Fitting an antibody to a clostridial monooxygenase

How does an antibody grip a surface where oily side chains, charges and backbone polar groups lie side by side? Covering the oily parts is favorable, but any polar group cut off from water needs a new partner. That is the problem posed by this site, spread over helices, strands and loops of an antibiotic biosynthesis monooxygenase from Clostridia. All structures and binding outcomes here are computational predictions, and none comes from an assay.

The target sequence is: MIKIVAKNYVKADKVNDYIELAKKLVKATNDKDAGCLHYQLYQDATDPQVLTFLEEWESDEHLKQHMEAEHFKEMVPALSEFQEKPGELNIYQVVK

The starting antibody Fv is: VH: EVQLVESGAEVKKPGSSVKVSCKASGDIIRNLVLSWVRQAPGQGLEWMGGIFVLIDLKNYAQKFQGRVTITADESTSTAYMELSSLRSEDTAVYYCARIDKRNSKGNRFAHGLDVWGQGTTVTVSS VL: QSALTQPASVSGSLGQSVTISCTGSSSDVPYINFVSWYQQHPGKAPNLMIYDTARQSGVSNRFSGSKSGNTASLTISGLQAEDEADYYCSSSAGKEGGVFGGGTKLTVL

Folding the sequences together gives this model.
């Protein structure tokens, strides 16, 4: 099981546009991607420009299939146009 | 800190293959997103492809599709780039470089290359 | 031909400022965000100077990155002899996941 925190810094005037497109990615991922245990968009409680995907995947292979999917390849680059600076991607495994 | 050390210079005949290695230290290679970039004498930088090692996700520039293979071996902390069917125009310095982790999502293999290997000179001559 | 267009060369005198442009094609580089800038001295590997608009650790504040529309710019103020090098922009936009500009030779007069 892999946990992902994908933190994004969105342009102030593009927050609503980002959310609208990101919700479509969330729906497509949950509807289509095998091994998706959790995939949701969250907004920082104090900074509305900080939008974070929290994800859980059954395996490395499922995550790979997600990143190879057509909806990922189309929507993730489009989301980047609303970002004001590069995001942060953190990948975690369960501590045994 | 992450360091990338590449294999030594090679002289190859046309039609052969070359396999350049890139050994990572300072972090486990599984955590890296790596790109291969080449530079022919007197020419600019040219992106060849990259690998998101954790999930074995690869992407190749169209120019090299079918001739380039990028792999990583976690047990030796080493990535490889193999270029087949060599021609004289493949004479170049070949670099491996790490992408900043913040850029690893979404086919992002060419910006944020913050750690570079020293380069491997490959000469293709008949 | 590169999908990122840079001038082939620029020049400036010691102490002056220069700006190097990097312009994407709407058909080949639709996403100009997160353009990076690299400095390369002869015989050396490239060195990341600017990631998007942020200077990398150890990079002089004389270097700054900016962007507007489909153009990213690298500005070098207070030119010094050591700034004479080749400069490349890059982006991860497009189907292939990576592209470099053709490079700009900076000459310090």
């Amino acid at each position: 099981m892999i946990k992902i925190v994908a933190k994004n810094y969105v342009k102030a005037d593009k927050v609503n546009d980002y959310i609208e497109l990101a919700k479509k990615l969330v729906k497509a991922t949950n509807d289509k991607d095998a091994g998706c245990l959790h995939y949701q968009l969250y907004q920082d409680a104090t900074d509305p420009q900080v939008l974070t995907f929290l994800e859980e995947w059954e395996s490395d292979e499922h995550l790979k299939q997600h990143m190879e999917a057509e909806h990922f390849k189309e929507m993730v680059p489009a989301l980047s146009e609303f970002q004001e600076k590069p995001g942060e991607l953190n990948i975690y495994q369960v501590v045994k | 800190e992450v360091q990338l050390v590449e294999s030594g210079a090679e002289v190859k005949k046309p039609g052969s293959s070359v396999k350049v290695s890139c050994k990572a230290s300072g972090d486990i290679i599984r955590n890296l997103v790596l790109s291969w970039v080449r530079q022919a004498p007197g020419q600019g930088l040219e992106w060849m492809g990259g690998i998101f090692v954790l999930i074995d996700l690869k992407n190749y520039a169209q120019k090299f599709q079918g001739r380039v293979t990028i792999t990583a071996d976690e047990s030796t902390s080493t990535a490889y780039m193999e270029l087949s069917s060599l021609r004289s125009e493949d004479t170049a310095v070949y670099y491996c470089a790490r992408i900043d982790k913040r850029n690893s999502k979404g086919n992002r293999f060419a910006h944020g290359l913050d750690v570079w290997g020293q380069g491997t000179t490959v000469t293709v001559s008949s | 031909q590169s999908a990122l267009t840079q001038p082939a060369s620029v020049s400036g005198s010691l102490g002056q400022s220069v700006t190097i442009s990097c312009t994407g094609s709407s058909s080949d580089v639709p996403y100009i965000n997160f353009v990076s800038w690299y400095q390369q001295h002869p015989g050396k590997a490239p060195n990341l100077m600017i990631y998007d608009t942020a200077r990398q650790s150890g990079v002089s504040n004389r270097f700054s990155g900016s962007k507007s529309g489909n153009t990213a710019s690298l500005t070098i103020s207070g030119l010094q002899a050591e700034d004479e090098a080749d400069y490349y922009c890059s982006s991860s936009a497009g189907k292939e996941g990576g592209v470099f500009g053709g490079g700009t030779k900076l000459t310090v007069l």

Numbering is sequential along each chain and follows no antibody scheme. Each variant is compared with the baseline, the best design so far.

What is the likely effect of heavy-chain L57H with light-chain Y31V? Likely a loss in binding. Heavy-chain L57, in CDR-H2, rests against target M67 and E68, while light-chain Y31, in CDR-L1, covers target P77, A78 and E81. The variant cannot be placed reliably. Both edits could weaken packing, but their effects cannot be separated.

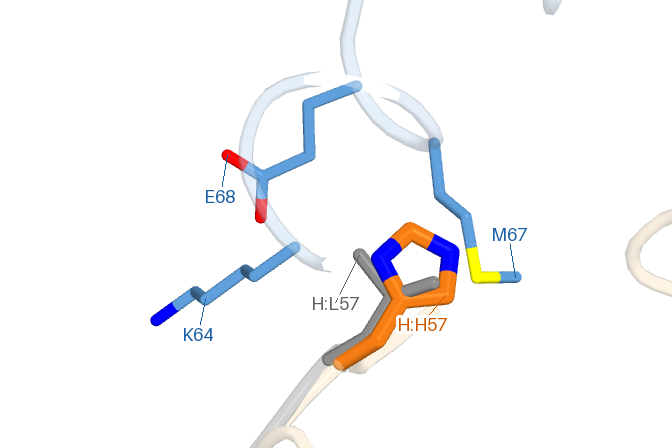
Heavy-chain L57H is shown with the old side chain in gray, the new one in orange, and target K64, M67 and E68 in blue. In every panel, a dashed line is a polar contact in that particular model; the text follows the consensus of the predictions, so the two can differ.

In short, what is heavy-chain K101M expected to do? It is expected to have no real effect. This CDR-H3 lysine only grazes target L89, and methionine packs against it. Meanwhile heavy-chain K105 loses its salt bridge to target E55 and its contact with F72, so gain and loss may cancel. The baseline stays.

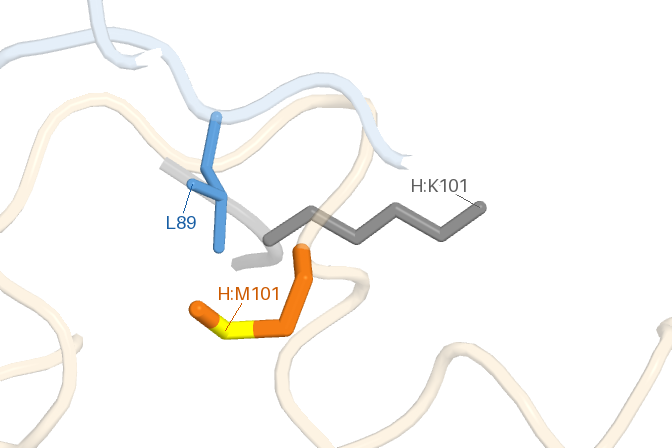
Heavy-chain K101M is shown beside target L89.

Is binding enhanced by light-chain N33I? No, it is predicted to be diminished. This CDR-L1 asparagine hydrogen bonds to the backbone of target S80. An isoleucine side chain cannot do so, which may explain the loss, although the variant's pose is uncertain.

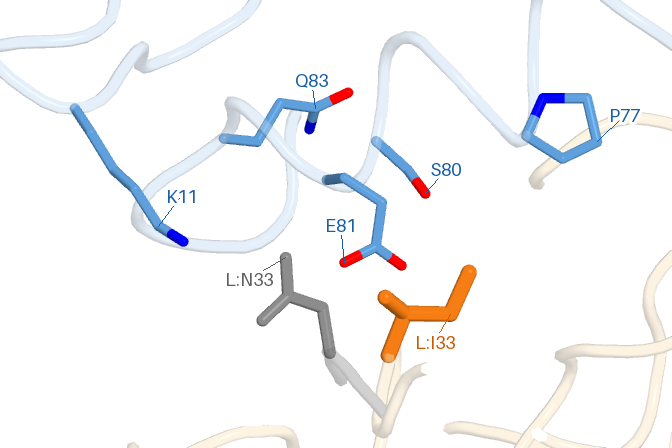
Light-chain N33I is laid onto the earlier pose, near target P77, S80, E81 and Q83.

What is likely to follow from heavy-chain R102L? Likely a large gain in binding. The CDR-H3 arginine merely brushes target G87 and E88, whereas leucine packs against L89, a nonpolar strand residue. Heavy-chain S104 also gains contact with target A6 and a hydrogen bond to N8, and heavy-chain K105 reaches target V76. Replacing a little-used charge with a matching hydrophobic group seems to seat the whole loop better. This variant becomes the baseline.

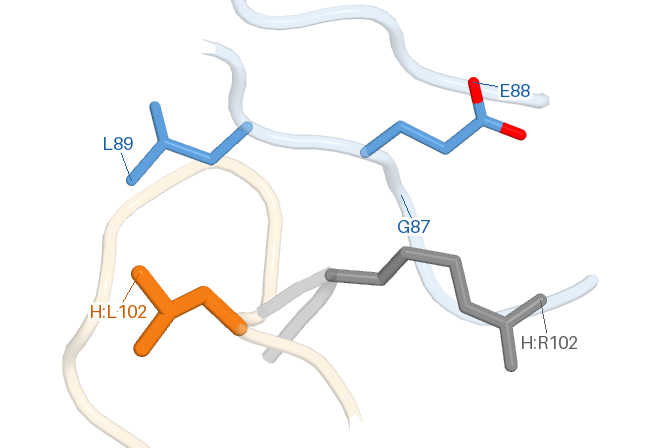
Heavy-chain R102L is shown with target G87, E88 and L89.

What is the expected effect of light-chain Y51S and K95Y? They are expected to diminish binding. The framework tyrosine lies against target P86, and serine keeps no lasting contact. In CDR-L3, the lysine's salt bridge to target E70 and contact with K73 give way to tyrosine packing on M67. The pose shifts, bringing heavy-chain H111 onto target P86 and taking heavy-chain K105 off target Y39, E55 and F72. Neither edit can be blamed alone.

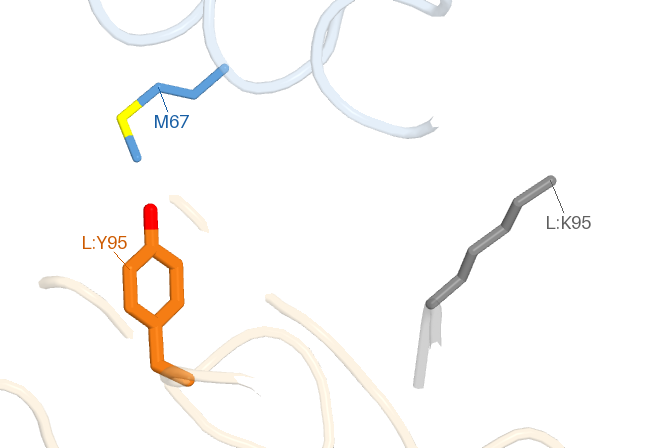
Light-chain K95Y is shown near target M67, with the old binder laid onto the new pose.

Does light-chain Y31T enhance binding? No, predicted binding is essentially unaltered. In this baseline the tyrosine only skims target E81, as does threonine. Heavy-chain N103 gains contact with target P86, while light-chain K95 loses target E70 and K73, suggesting that its salt bridge is dispensable. The edit is not kept.

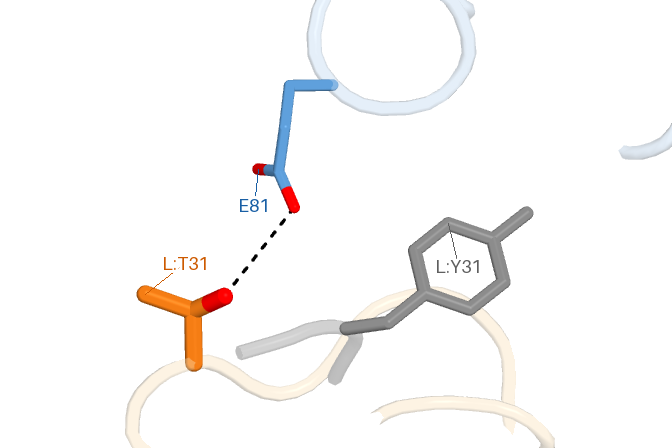
Light-chain Y31T is shown near target E81, with the old binder laid onto the new pose.

What is the likely effect of heavy-chain S104H with light-chain F34V? Likely a large loss in binding. The serine fits against target A6 and G87 and hydrogen bonds to N8, while the CDR-L1 phenylalanine covers target Q83, K85 and P86. Histidine may crowd the first spot and valine underfill the second, but there is no dependable pose to confirm either.

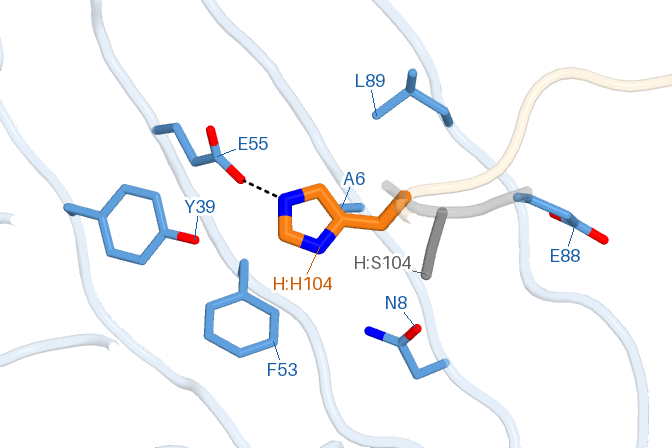
Heavy-chain S104H is shown among target A6, N8, Y39, F53, E55, E88 and L89.

Briefly, how should light-chain P30G affect binding? It is expected to diminish it. This CDR-L1 proline has no stable target contact, and glycine just grazes target S80 and E81, so contacts do not explain the loss. Proline's rigidity may help hold the loop in shape.

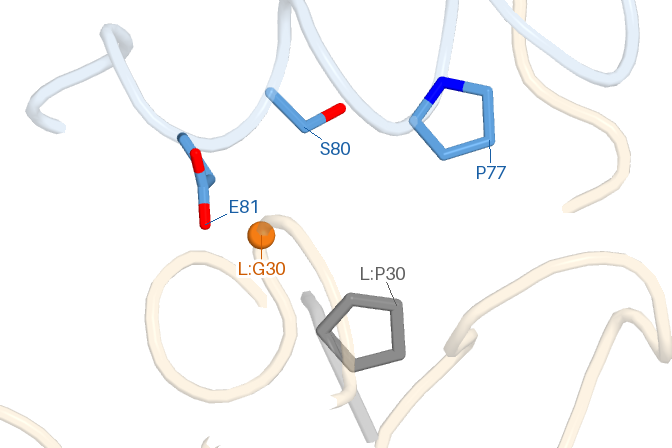
Light-chain P30G is shown near target P77, S80 and E81, with the old binder laid onto the new pose.

Is binding enhanced when light-chain P30G is paired with light-chain N33R? No, it is predicted to be greatly diminished. In this baseline the asparagine hydrogen bonds to the backbone of target Q83, and the variant has no reliable pose. The loss exceeds that of P30G alone, suggesting that arginine, like isoleucine, is a poor substitute for the short amide.

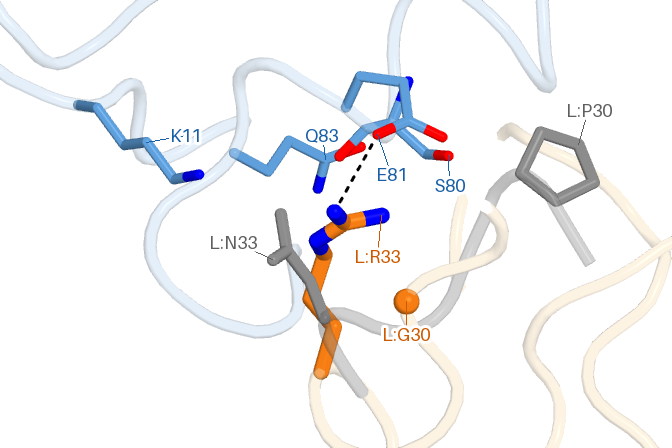
Light-chain N33R and P30G are shown with target K11, S80, E81 and Q83.

What are heavy-chain F52Y and N103V likely to do? They likely cause a large loss in binding. The CDR-H2 phenylalanine packs against target I91, while the CDR-H3 asparagine lightly touches target Q83, G87 and L89. Tyrosine could bury an unpaired hydroxyl, and branched valine could distort the loop. With two edits and an uncertain pose, the cause stays open.

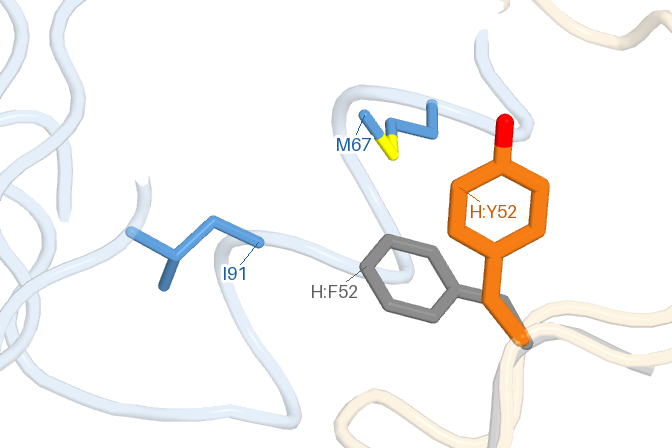
Heavy-chain F52Y is laid onto the earlier pose, beside target M67 and I91.

What should we expect from heavy-chain I55W and N107F? They are expected to diminish binding sharply. The CDR-H2 isoleucine nestles against D60, L63 and K64 on a target helix, while the CDR-H3 asparagine has no regular partner. Tryptophan may be too bulky for that fit, but the variant cannot be placed confidently, and the phenylalanine may contribute too.

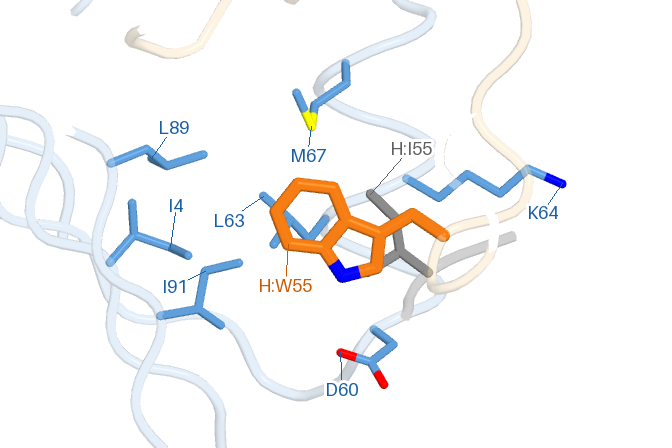
Heavy-chain I55W is shown with target D60, L63, K64, M67 and I91.

Is binding enhanced by heavy-chain K105G? Yes, it is predicted to be enhanced. This CDR-H3 lysine forms a salt bridge with target E55, hydrogen bonds to Y39 and packs against F53, F72 and V76. Glycine only brushes V76, and the light chain loses some contacts with target E70, K73 and Q83. However, heavy-chain L102 gains a backbone-to-backbone hydrogen bond with target L89, and heavy-chain S104 bonds to the backbone of target K7. Burying the lysine may cost more than its contacts repay, or glycine may let the loop settle against the strands. This variant becomes the baseline.

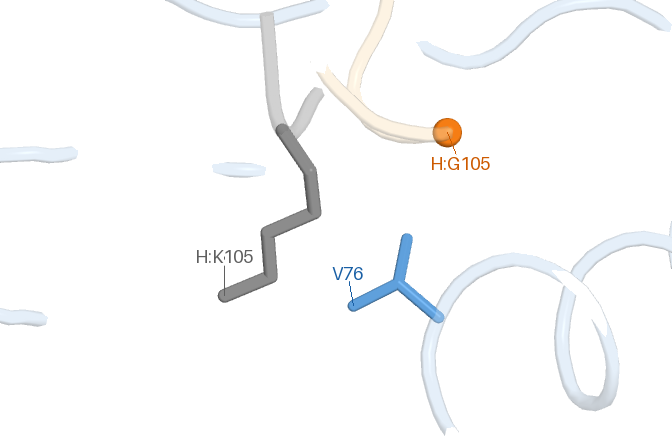
Heavy-chain K105G is shown near target V76, with the old binder laid onto the new pose.

What is the likely effect of heavy-chain N107L with light-chain Y31R? Likely no real change. Leucine turns a glancing contact with target M67 into packing, while arginine loosens the contact that tyrosine makes with target E81. Heavy-chain S104 adds a hydrogen bond to the backbone of target E88. These changes may offset one another, and neither edit is kept.

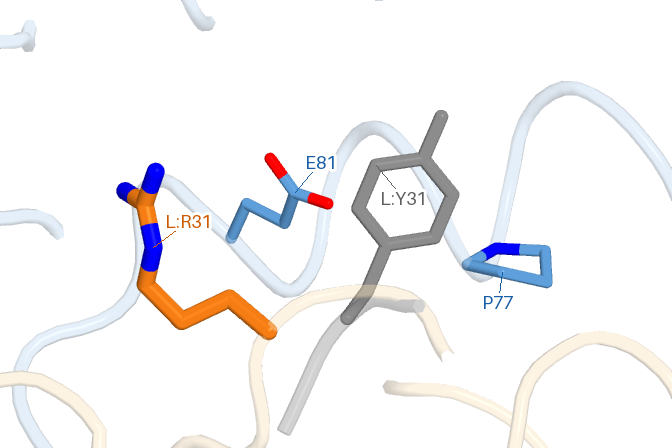
Light-chain Y31R is shown with target P77 and E81.

In short, what is heavy-chain L57D expected to do? It is expected to diminish binding greatly. Leucine lies across target K64, M67 and E68, whereas aspartate holds no steady contact, and light-chain Y31 also loses its packing on target E81. A short carboxylate probably cannot cover the methionine and may be repelled by E68.

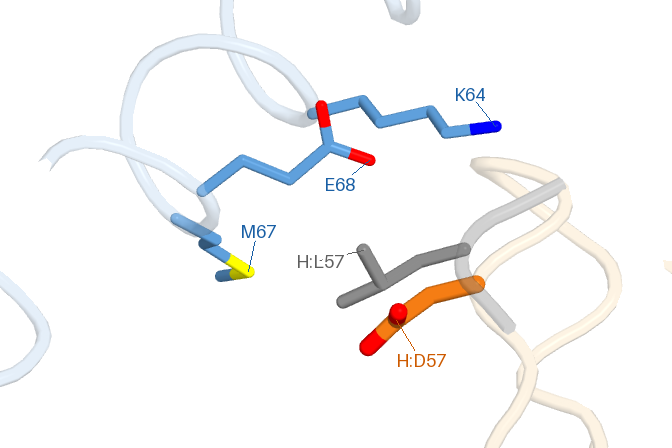
Heavy-chain L57D is shown with target K64, M67 and E68.

Do heavy-chain I55A and S104Y enhance binding? No, predicted binding is greatly diminished. Alanine keeps target K64 but loses D60 and L63. Tyrosine reaches target F53, E55, F72 and V76 and hydrogen bonds to E55, but gives up serine's bonds to K7 and N8. The pose shifts, breaking the backbone hydrogen bonds from heavy-chain D56 to target K64 and from heavy-chain L102 to target L89. The new packing apparently fails to repay these losses, though each edit's share is unknown.

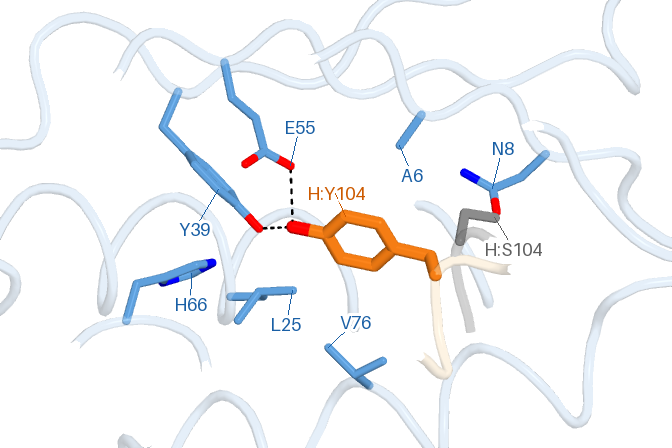
Heavy-chain S104Y is shown among target A6, N8, Y39, E55 and V76.

What is likely to follow from heavy-chain L57K with light-chain Y31R? Likely a loss in binding. Lysine retains target M67 but loses leucine's contacts with K64 and E68. Arginine gives up packing on target E81 and sits near the like charge of K11. Either could hurt. Lysine's hydrocarbon stem may explain why this variant falls less far than the aspartate one.

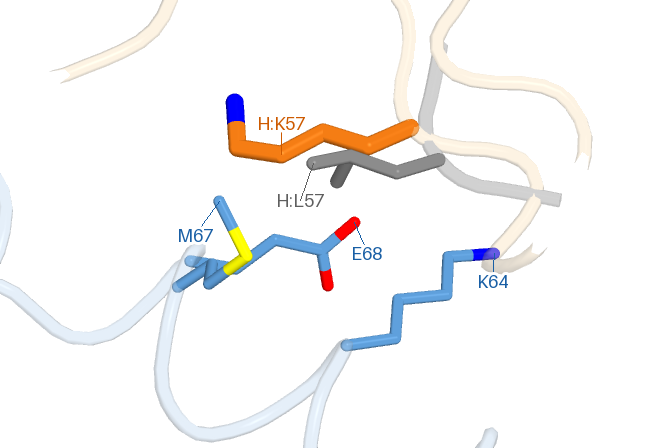
Heavy-chain L57K is shown with target K64, M67 and E68.

What is the expected effect of heavy-chain R108I and H111L? They are expected to enhance binding. These CDR-H3 residues begin with only faint contacts, arginine with target P77 and histidine with P86. Isoleucine instead packs against target M67, and leucine settles on P86. Heavy-chain N103 gains contact with target P86 and a hydrogen bond to the G87 backbone, and heavy-chain S104 bonds to the backbone of target E88. Matching nonpolar surfaces plausibly helps, with the credit belonging to the pair. This variant becomes the baseline.

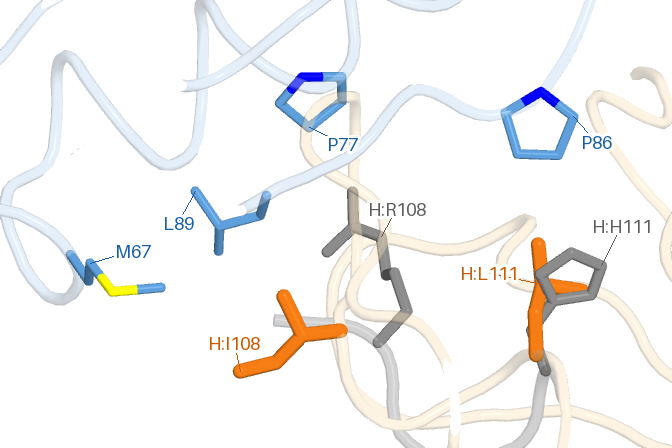
Heavy-chain R108I and H111L are shown with target M67, P77, P86 and L89.

Is binding enhanced by heavy-chain L102M? No, it is predicted to be essentially unaltered. Methionine keeps both the backbone hydrogen bond and the packing with target L89, and also reaches I91. Its greater flexibility may offset the added contact. The baseline keeps leucine.

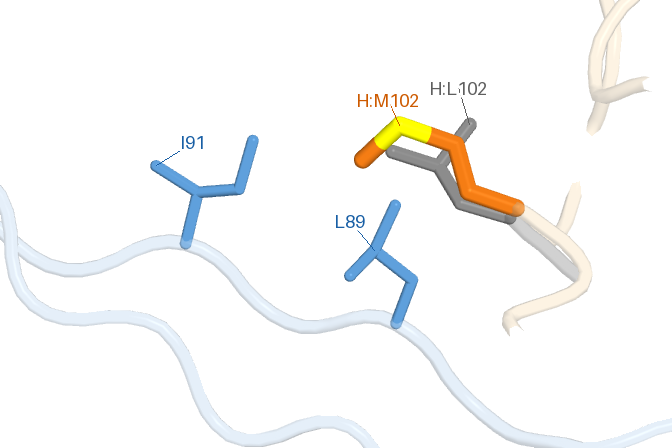
Heavy-chain L102M is shown with target L89 and I91.

The best design overall carries heavy-chain R102L, K105G, R108I and H111L, with the light chain unchanged. Its interface is confidently modelled, and it is predicted to bind far better than the start.

Its sequence is: VH: EVQLVESGAEVKKPGSSVKVSCKASGDIIRNLVLSWVRQAPGQGLEWMGGIFVLIDLKNYAQKFQGRVTITADESTSTAYMELSSLRSEDTAVYYCARIDKLNSGGNIFALGLDVWGQGTTVTVSS VL: QSALTQPASVSGSLGQSVTISCTGSSSDVPYINFVSWYQQHPGKAPNLMIYDTARQSGVSNRFSGSKSGNTASLTISGLQAEDEADYYCSSSAGKEGGVFGGGTKLTVL

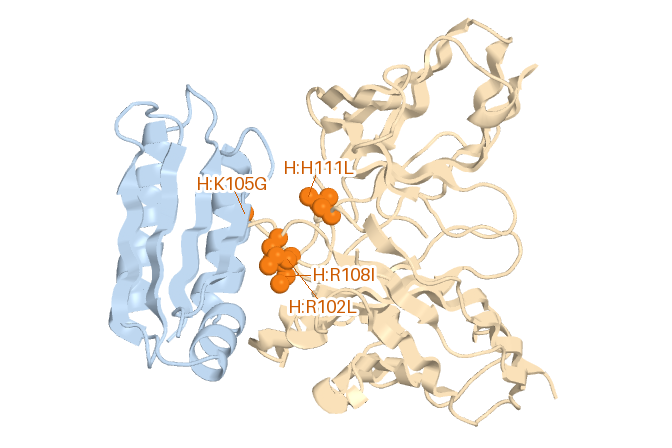
The whole final complex is shown with the target in pale blue, the binder in pale orange, and side chains that differ from the start as orange spheres.

What, then, does this target want from a binder? The predictions favor a CDR-H3 that combines nonpolar packing with hydrogen bonds to the target's backbone. That means leucine or methionine at heavy-chain 102 against target L89, glycine over lysine at heavy-chain 105, and the isoleucine and leucine pair at heavy-chain 108 and 111 against target M67 and P86. A small serine at heavy-chain 104 supplies hydrogen bonds to target K7, N8 and E88.

Around that loop, the favored design keeps heavy-chain F52 and L54 on target I91, and aliphatic heavy-chain I55 and L57 on the helical stretch from target D60 to E68. Heavy-chain R30 and D56 form salt bridges with target D60 and K64, though no variant tests them. Light-chain F34 and Y51 set aromatic rings against target P86, light-chain N33 offers a short hydrogen-bonding amide, and light-chain 31 tolerates threonine.

The predictions disfavor charge at heavy-chain 57, most clearly aspartate, as well as glycine at light-chain 30 and isoleucine or arginine at light-chain 33. Paired edits also caution against enlarging heavy-chain 52 or 104, resizing heavy-chain 55, and shrinking light-chain 34 or 51. On this surface, a close fit with satisfied backbone groups appears to be worth more than a large side chain that touches many residues.